# Mutating a minibinder against a Chlorobiales enzyme

The target is bifunctional nicotinamide mononucleotide adenylyltransferase/ADP-ribose pyrophosphatase from Chlorobiales, or possibly one domain of it: MPKLRVSALCLHDGHALFIEHKSFAPDDPALPSTYWILPGGVVEPRETLHEAVRREMLEETGLSCEVGEMVFVKELLYPEPEADNRGSRHHSISIGFSCQVTGGELITGKDPELGDQEQVIIEARWLPLERLGEYEIYPPFLYELVPVYHRSGATGQPPRFYDTSV

The starting binder has 78 residues: MSLSEILAELDPTLDSMVDIPDSLMDQAVDILRPAVTRELERANGGRPVSRAEVNAVVSAVVRRLQRRRAEYRRRRRR

The two are predicted to dock like this:
């Protein structure tokens, strides 16, 4: 079964909320030393998608929010099957929602799926949209999507779909 | 440059990623794609490489990573 994940796209005053994350291998020049992702995580069995967004936001950033429209869907399925089709495959569907912060004080939280010594969150921060290119952000389609969504706003348009190749 | 040569260039990176929790594999795959792209472009004289070729090599790299992760987990259970 594919893993179901959610992400929160919070926009405020020309900024978007991101989480700075420890690199998997900080000394490896092939990988970034740190990187930035949207708040979010895996949906738990007894919650809705909106409840998962609110929970992850509170746990990772200390902020309460109202969840708005679906902005993007990304499917990740790797590796491509070989002829024998016996290899392990990683399959996830990530759903991004617009969010409006309604309260709380921004703090750097924890990833609730990890133990204390496994914590990888460095910082939760509002990043300026006009300078997103100064940050190592993943997945990279966010460099285009976030500023475009900021300009267009909530329009009721279908969410953008991103396949494994982006 | 051959696929096996590209995989060999990335093996040290993959060895550093064997203990990544399953919950972080999405980010791991996302981060590997630019690394693969850079290796493919280097092999192509600095010129861009097609998305299809990048996808095929990323698939091979992830398969190699998953095999190493499985091996690492077996050793840790002992």
């Amino acid at each position: 079964m594919p893993k179901l994940r959610v992400s929160a796209l919070c926009l405020h005053d020309g900024h978007a909320l991101f989480i700075e994350h420890k690199s998997f291998a900080p000394d490896d020049p092939a990988l970034p030393s740190t990187y930035w992702i949207l708040p979010g995580g895996v949906v738990e069995p007894r919650e809705t998608l909106h409840e998962a967004v609110r929970r992850e936001m509170l746990e990772e950033t200390g902020l309460s929010c109202e969840v708005g429209e679906m902005v993007f869907v990304k499917e990740l399925l790797y590796p491509e099957p070989e002829a024998d089709n016996r290899g392990s495959r990683h399959h996830s569907i990530s759903i991004g929602f617009s969010c409006q912060v309604t309260g709380g004080e921004l703090i750097t939280g924890k990833d609730p799926e990890l133990g204390d010594q496994e914590q990888v969150i460095i910082e939760a921060r509002w990043l300026p949209l006009e300078r997103l290119g100064e940050y190592e952000i993943y997945p990279p389609f966010l460099y285009e999507l976030v500023p475009v969504y900021h300009r267009s706003g909530a329009t009721g348009q279908p969410p953008r779909f991103y396949d494994t190749s982006v | 440059m051959s696929l096996s040569e590209i995989l060999a260039e990335l093996d040290p990176t993959l060895d550093s990623m064997v203990d990544i929790p399953d919950s972080l594999m999405d980010q791991a795959v996302d981060i590997l794609r630019p690394a693969v792209t850079r290796e493919l472009e280097r092999a192509n004289g600095g010129r861009p490489v097609s998305r299809a070729e990048v996808n095929a090599v990323v698939s091979a790299v992830v398969r190699r990573l998953q095999r190493r992760r499985a091996e690492y987990r077996r050793r840790r259970r002992r």

The site is largely made of loops. Binder helix 1 lies against target F24, D28 and L31. Helix 2 spans target F24, Y35, L76, Y78 and Y138, while helix 3 meets target Y78 to E82 and S165.

All structures and binding outcomes here are computed predictions, not measurements. Each design mutates the best binder so far, called the reference, and is compared with it.

## I20T+D30Q

Binder I20 rests on target F24, and binder D30 on target Y138 and P139. Is it true that I20T+D30Q would impair recognition?

No, predicted recognition improves, and this becomes the reference. Threonine keeps the F24 contact, while glutamine reaches target L76 and P139. Its extra length may suit that nonpolar patch, though neither mutation is tested alone.

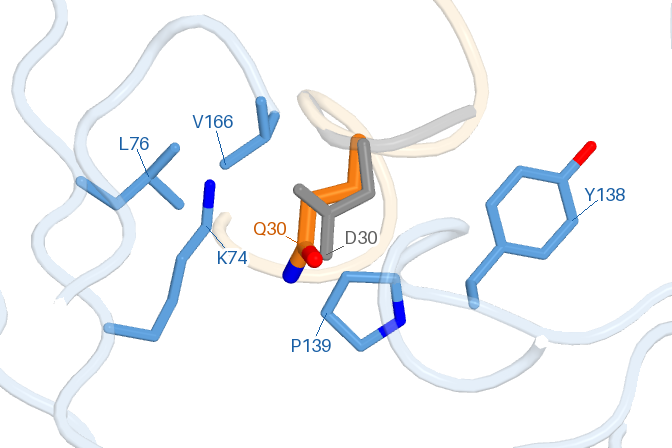
D30Q near target L76, Y138 and P139, with the old side chain gray, the new one orange and target residues blue. The close-ups each come from a single predicted structure, whose polar contacts are dashed; a bond that most other predictions lack is treated as absent in the text.

## T13V+P21T+R74L

Binder T13 hydrogen-bonds to target D28, binder P21 touches target L114, and binder R74 grazes target A83. Is T13V+P21T+R74L an upgrade?

No, it is a large predicted downgrade, with no reliable placement on the target. Valine lacks threonine's hydrogen-bonding hydroxyl, which may contribute.

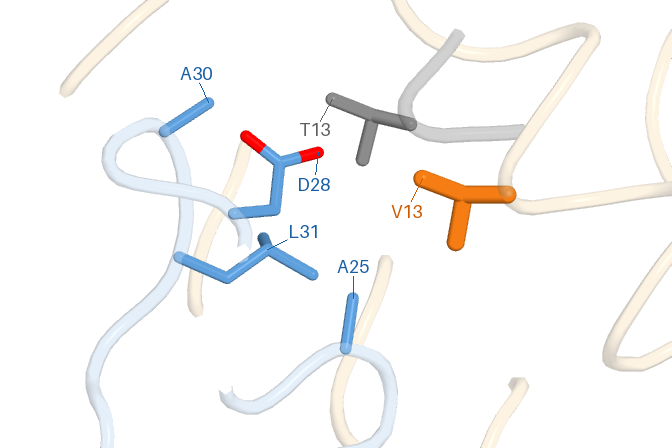
T13V laid onto the reference pose, near target D28 and L31.

## D26Q+P34I

In helix 2, D26 hydrogen-bonds to target Y78, H90 and S92, and P34 leans on target Y138. Is binding impaired by D26Q+P34I?

Yes, predicted binding suffers badly, and the pose becomes uncertain. Glutamine may fit aspartate's polar network poorly, or isoleucine may be too bulky.

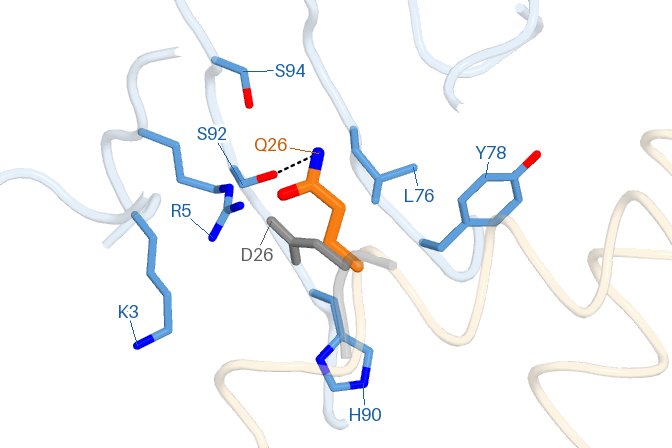
D26Q among target R5, Y78, H90 and S92.

## D22G+R38M+A70F

Binder D22 brushes target K3, binder R38 hydrogen-bonds to the target A30 backbone, and binder A70 has no steady partner. Is D22G+R38M+A70F predicted to strengthen or weaken binding?

It is predicted to weaken it greatly. The binder docks differently, with phenylalanine against target L132, G133, Y143 and P147, and a backbone hydrogen bond between glycine and target R160. The added aromatic ring may favor a competing patch.

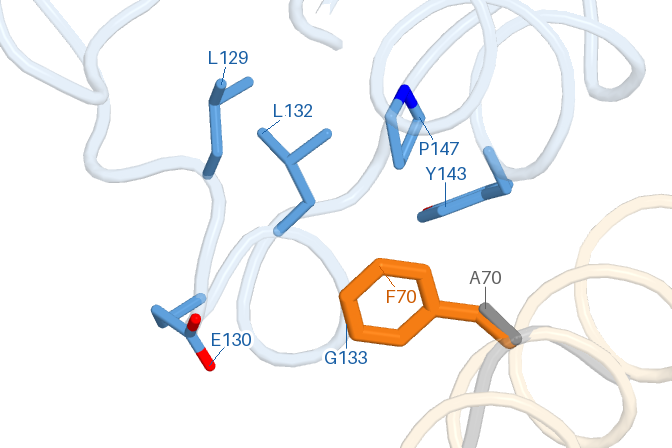
A70F near target L132, Y143 and P147, with the old binder laid onto the new pose.

## M25E+Q27M+V29I

Binder M25 and V29 touch target Y78, while binder Q27 meets target F24 and hydrogen-bonds to target Y35. Would M25E+Q27M+V29I impair recognition?

Yes, modelled recognition falls sharply. Glutamate meets target H90, and methionine and isoleucine broaden their contacts, but the Y35 hydrogen bond disappears, as does binder D26's bond to target Y78. Added nonpolar contact apparently cannot replace them.

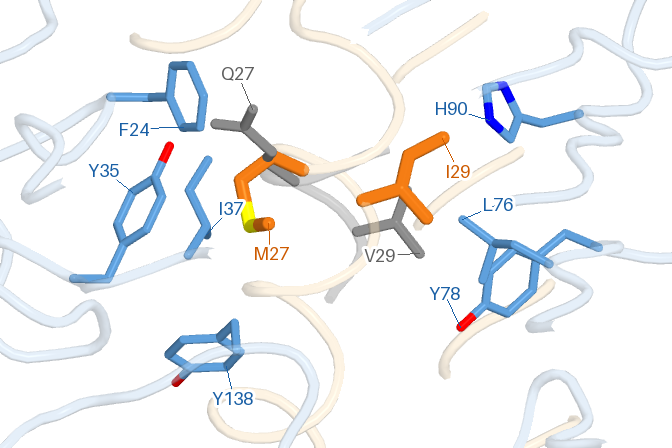
Q27M and V29I among target F24, Y35, L76 and Y78.

## M25R+R33K

In helix 2, M25 touches target Y78 and R33 hydrogen-bonds to the target S165 backbone. Is M25R+R33K an upgrade?

No, it is a steep computed downgrade, without a dependable pose. Lysine may not reproduce arginine's reach and bonding, although the new charge at 25 could also be responsible.

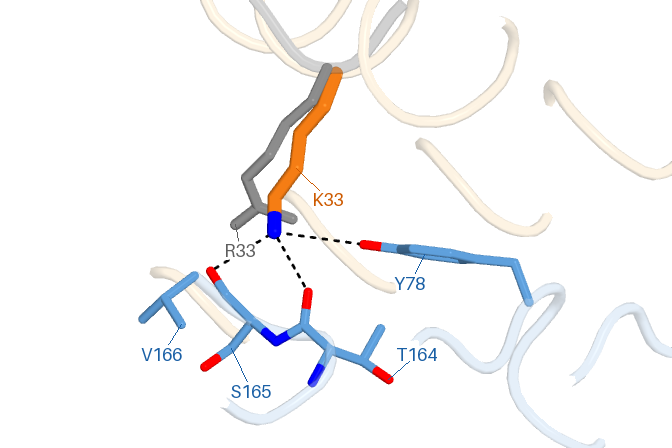
R33K beside target Y78, T164 and S165.

## R77A

Binder R77, at the end of helix 3, makes no lasting target contact. Is binding impaired by R77A?

No, predicted binding is preserved, and the reference stays. Alanine finds no partner either, so this position probably lies too far away to matter.

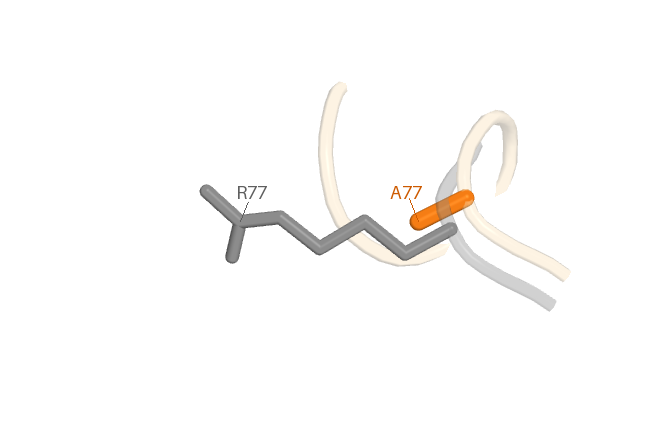
R77A, with no target residue close enough to draw.

## M17F+R51Q

In helix 1, M17 nestles against target F24 and L31; in helix 3, R51 touches target S165. Is M17F+R51Q predicted to strengthen or weaken binding?

The prediction is much weaker binding, with no settled pose. A rigid ring may not fit where flexible methionine does, but its effect cannot be separated from R51Q.

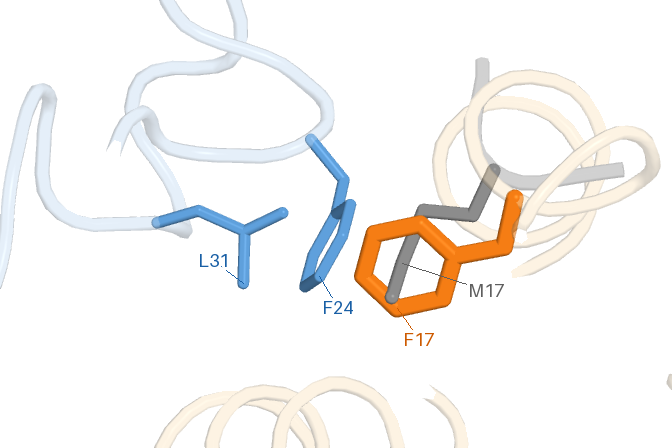
M17F beside target F24 and L31.

## P34L

Binder P34 sits against target Y138. Is it true that P34L would impair recognition?

True, predicted recognition is far poorer. Leucine adds target P32, but binder M17 and I31 lose target F24, and binder D26 loses its bond to target Y78. The larger side chain may nudge the binder out of place.

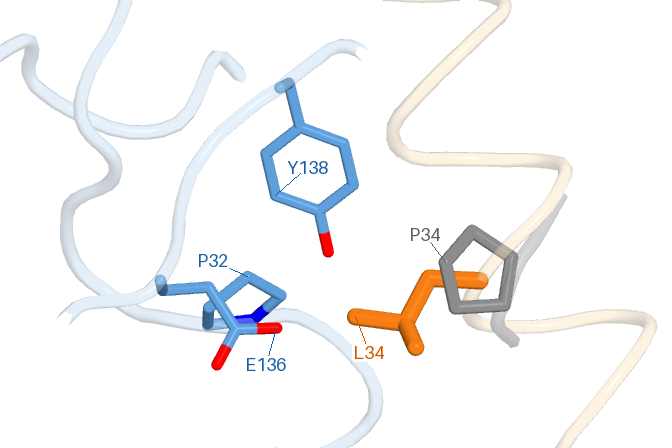
P34L near target P32, E136 and Y138.

## S16R

In helix 1, S16 only skims target F24, A25 and D28. Is S16R an upgrade?

Yes, it is a predicted upgrade and becomes the reference. Arginine lies along target A25 and forms a salt bridge with target D28, so its reach and positive charge probably explain the gain.

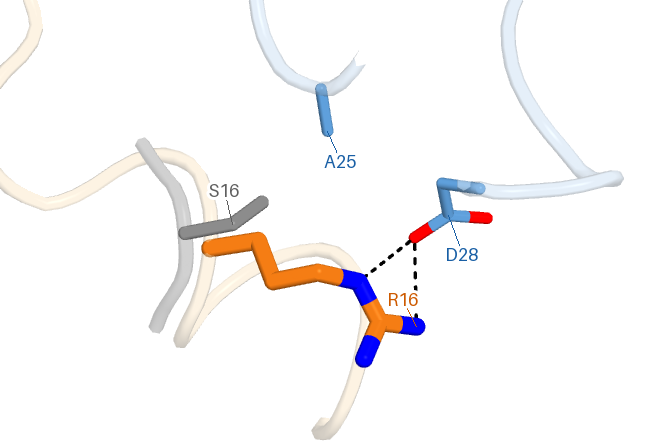
S16R beside target A25 and D28.

## R63T

In helix 3, R63 rests on target P79. Is binding impaired by R63T?

No, computed binding holds steady, and the reference is unchanged. Threonine hardly reaches the proline, suggesting that this contact contributes little.

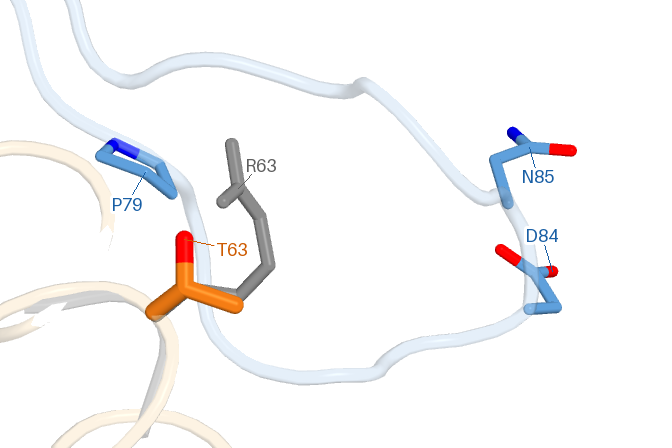
R63T near target P79, D84 and N85.

## R16N+S23A+Q30D

Binder R16 pairs with target D28, binder S23 grazes target R5, E113 and L114, and binder Q30 touches target L76 and P139. Is R16N+S23A+Q30D predicted to strengthen or weaken binding?

It is predicted to weaken it. Alanine engages target R5 and E113, but asparagine trades the salt bridge for a hydrogen bond, and aspartate exchanges target L76 for Y138. Either trade could be costly.

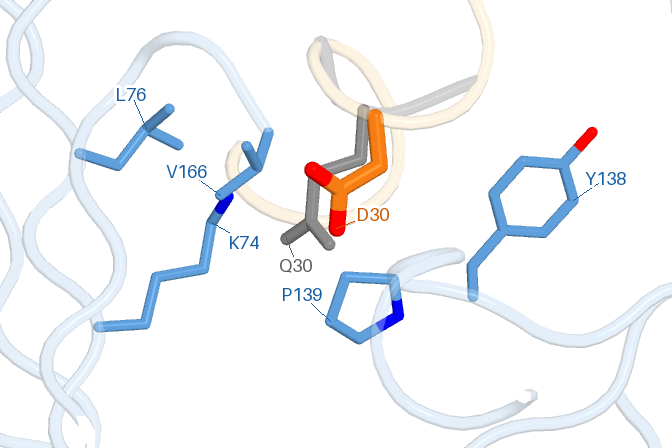
Q30D near target L76, Y138 and P139.

## Q30E

Binder Q30 lies against target L76 and P139. Would Q30E impair recognition?

No, predicted recognition stays about level, and the reference keeps glutamine. Glutamate holds both contacts, suggesting that length matters more than charge here.

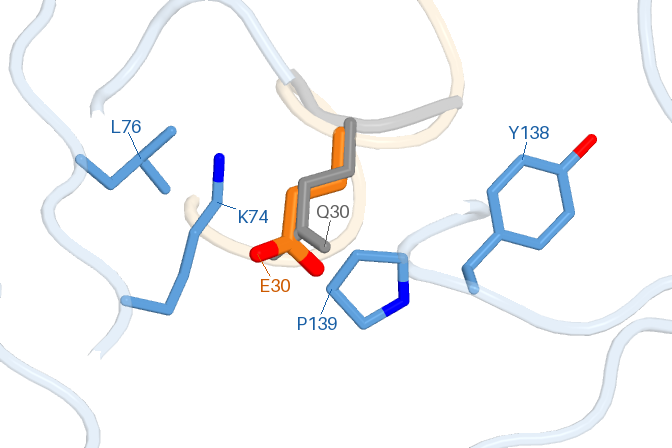
Q30E near target K74, L76 and P139.

## P21V+Q66N

The binder's loop residue P21 touches target L114. In helix 3, Q66 hydrogen-bonds to the target P79 backbone and meets target E80 and P81. Is P21V+Q66N an upgrade?

No, it is a major predicted downgrade, leaving no trustworthy contacts to explain it. One possibility is that losing proline loosens the loop leading into helix 2.

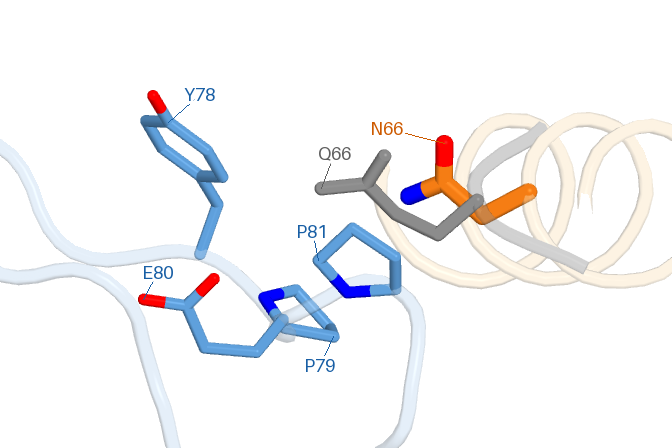
Q66N laid onto the reference pose, near target P79, E80 and P81.

## S4Q+S23G

Binder S4 has no regular partner, and binder S23 only brushes target R5, E113 and L114. Is binding impaired by S4Q+S23G?

Yes, modelled binding declines. Glutamine finds no partner, glycine just grazes target R5, and binder V62 and Q66 lose interactions with target P79. Glycine's flexibility may unsettle the start of helix 2.

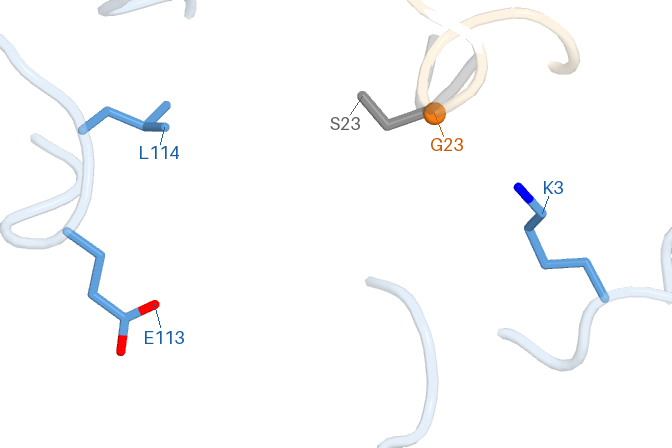
S23G near target K3, E113 and L114.

## L24V+R33E

Binder L24 contacts target F24 and V120, while binder R33 hydrogen-bonds to the backbone of target T164 and S165. Is L24V+R33E predicted to strengthen or weaken binding?

It is predicted to weaken it severely. Valine keeps only target F24, and glutamate makes no steady contact. Both may hurt, since valine is shorter and a carboxylate cannot donate arginine's hydrogen bonds.

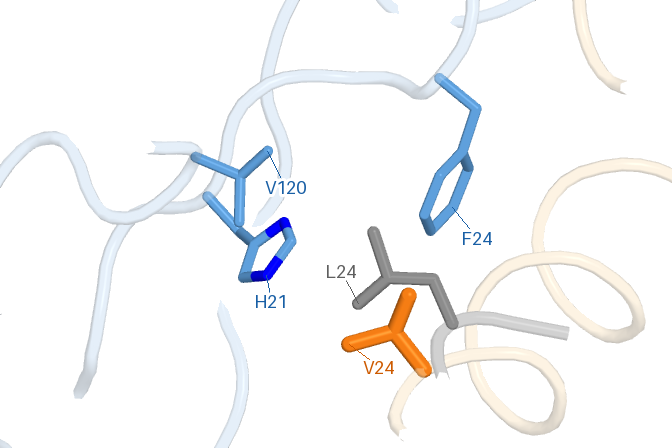
L24V beside target H21, F24 and V120.

## L24I+V62I

Binder L24 spans target F24 and V120, and V62 in helix 3 lies on target Y78 and P79. Is it true that L24I+V62I would impair recognition?

True, predicted recognition drops heavily. Binder I62 keeps both partners, but I24 misses target V120, as valine does. Branching near the backbone may suit position 24 poorly, though crowding at 62 remains possible.

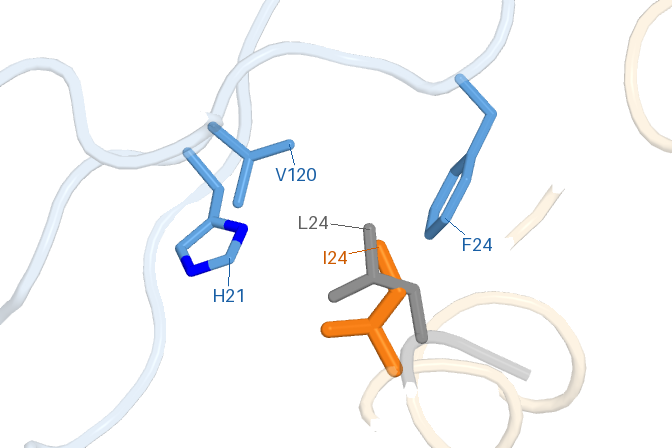
L24I beside target H21, F24 and V120.

## L24R+P34V+Q66N

Binder L24 touches target F24 and V120, binder P34 meets target Y138, and binder Q66 engages target P79 to P81. Is L24R+P34V+Q66N an upgrade?

Yes, it is a predicted upgrade and the new reference. Arginine keeps leucine's partners and adds hydrogen bonds to target Y35 and the target K22 backbone. Valine touches target Y138 and P140, binder R38 gains a salt bridge with target E136, and asparagine has no steady contact. Arginine's nonpolar stem and polar tip plausibly help, and compact valine may fit position 34 better than leucine, but no mutation can be credited alone.

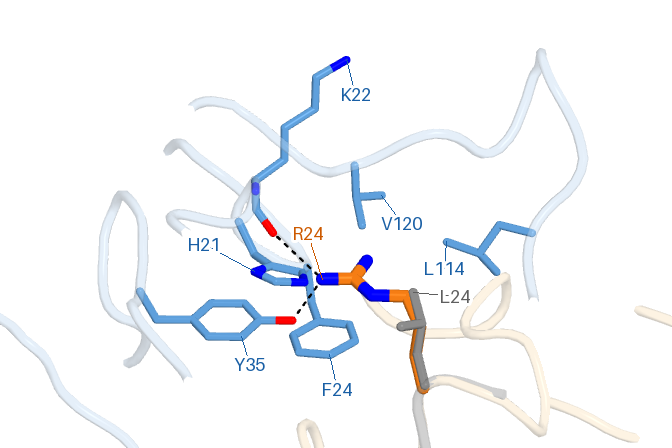
L24R among target K22, F24, Y35 and V120.

## What does this target want from a binder?

The best design, I20T+D30Q+S16R+L24R+P34V+Q66N, is predicted to bind far better than the start, with a confidently modelled interface: MSLSEILAELDPTLDRMVDTPDSRMDQAVQILRVAVTRELERANGGRPVSRAEVNAVVSAVVRRLNRRRAEYRRRRRR

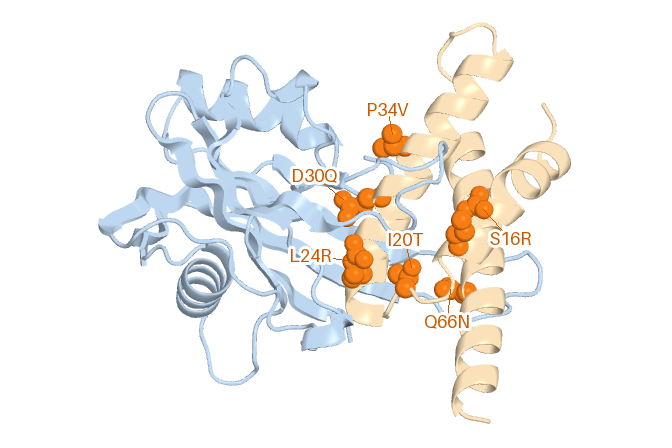
The final complex, with the target pale blue, the binder pale orange and mutated side chains as orange spheres.

The predictions favor an interface centered on helix 2, mixing nonpolar contact with well-placed hydrogen bonds. Binder M17, T20, A28 and I31 gather around target F24, and binder V29 and V62 cover target Y78. Binder D26 bonds to target Y78 and S92, binder Q27 to target Y35, and binder R33 to the target S165 backbone.

Arginine at 16, facing target D28, is the only improvement isolated by a single mutation. The predictions also appear to favor a long hydrogen-bond donor at 24, glutamine or glutamate at 30, and a compact residue at 34. Positions 63 and 77 tolerate smaller side chains.

They disfavor leucine at 34. Less certainly, because these mutations come in groups, they disfavor valine or isoleucine at 24, glycine at 23, phenylalanine at 70, replacing binder P21, and giving up the hydrogen bonds of binder T13, D26, Q27 or R33.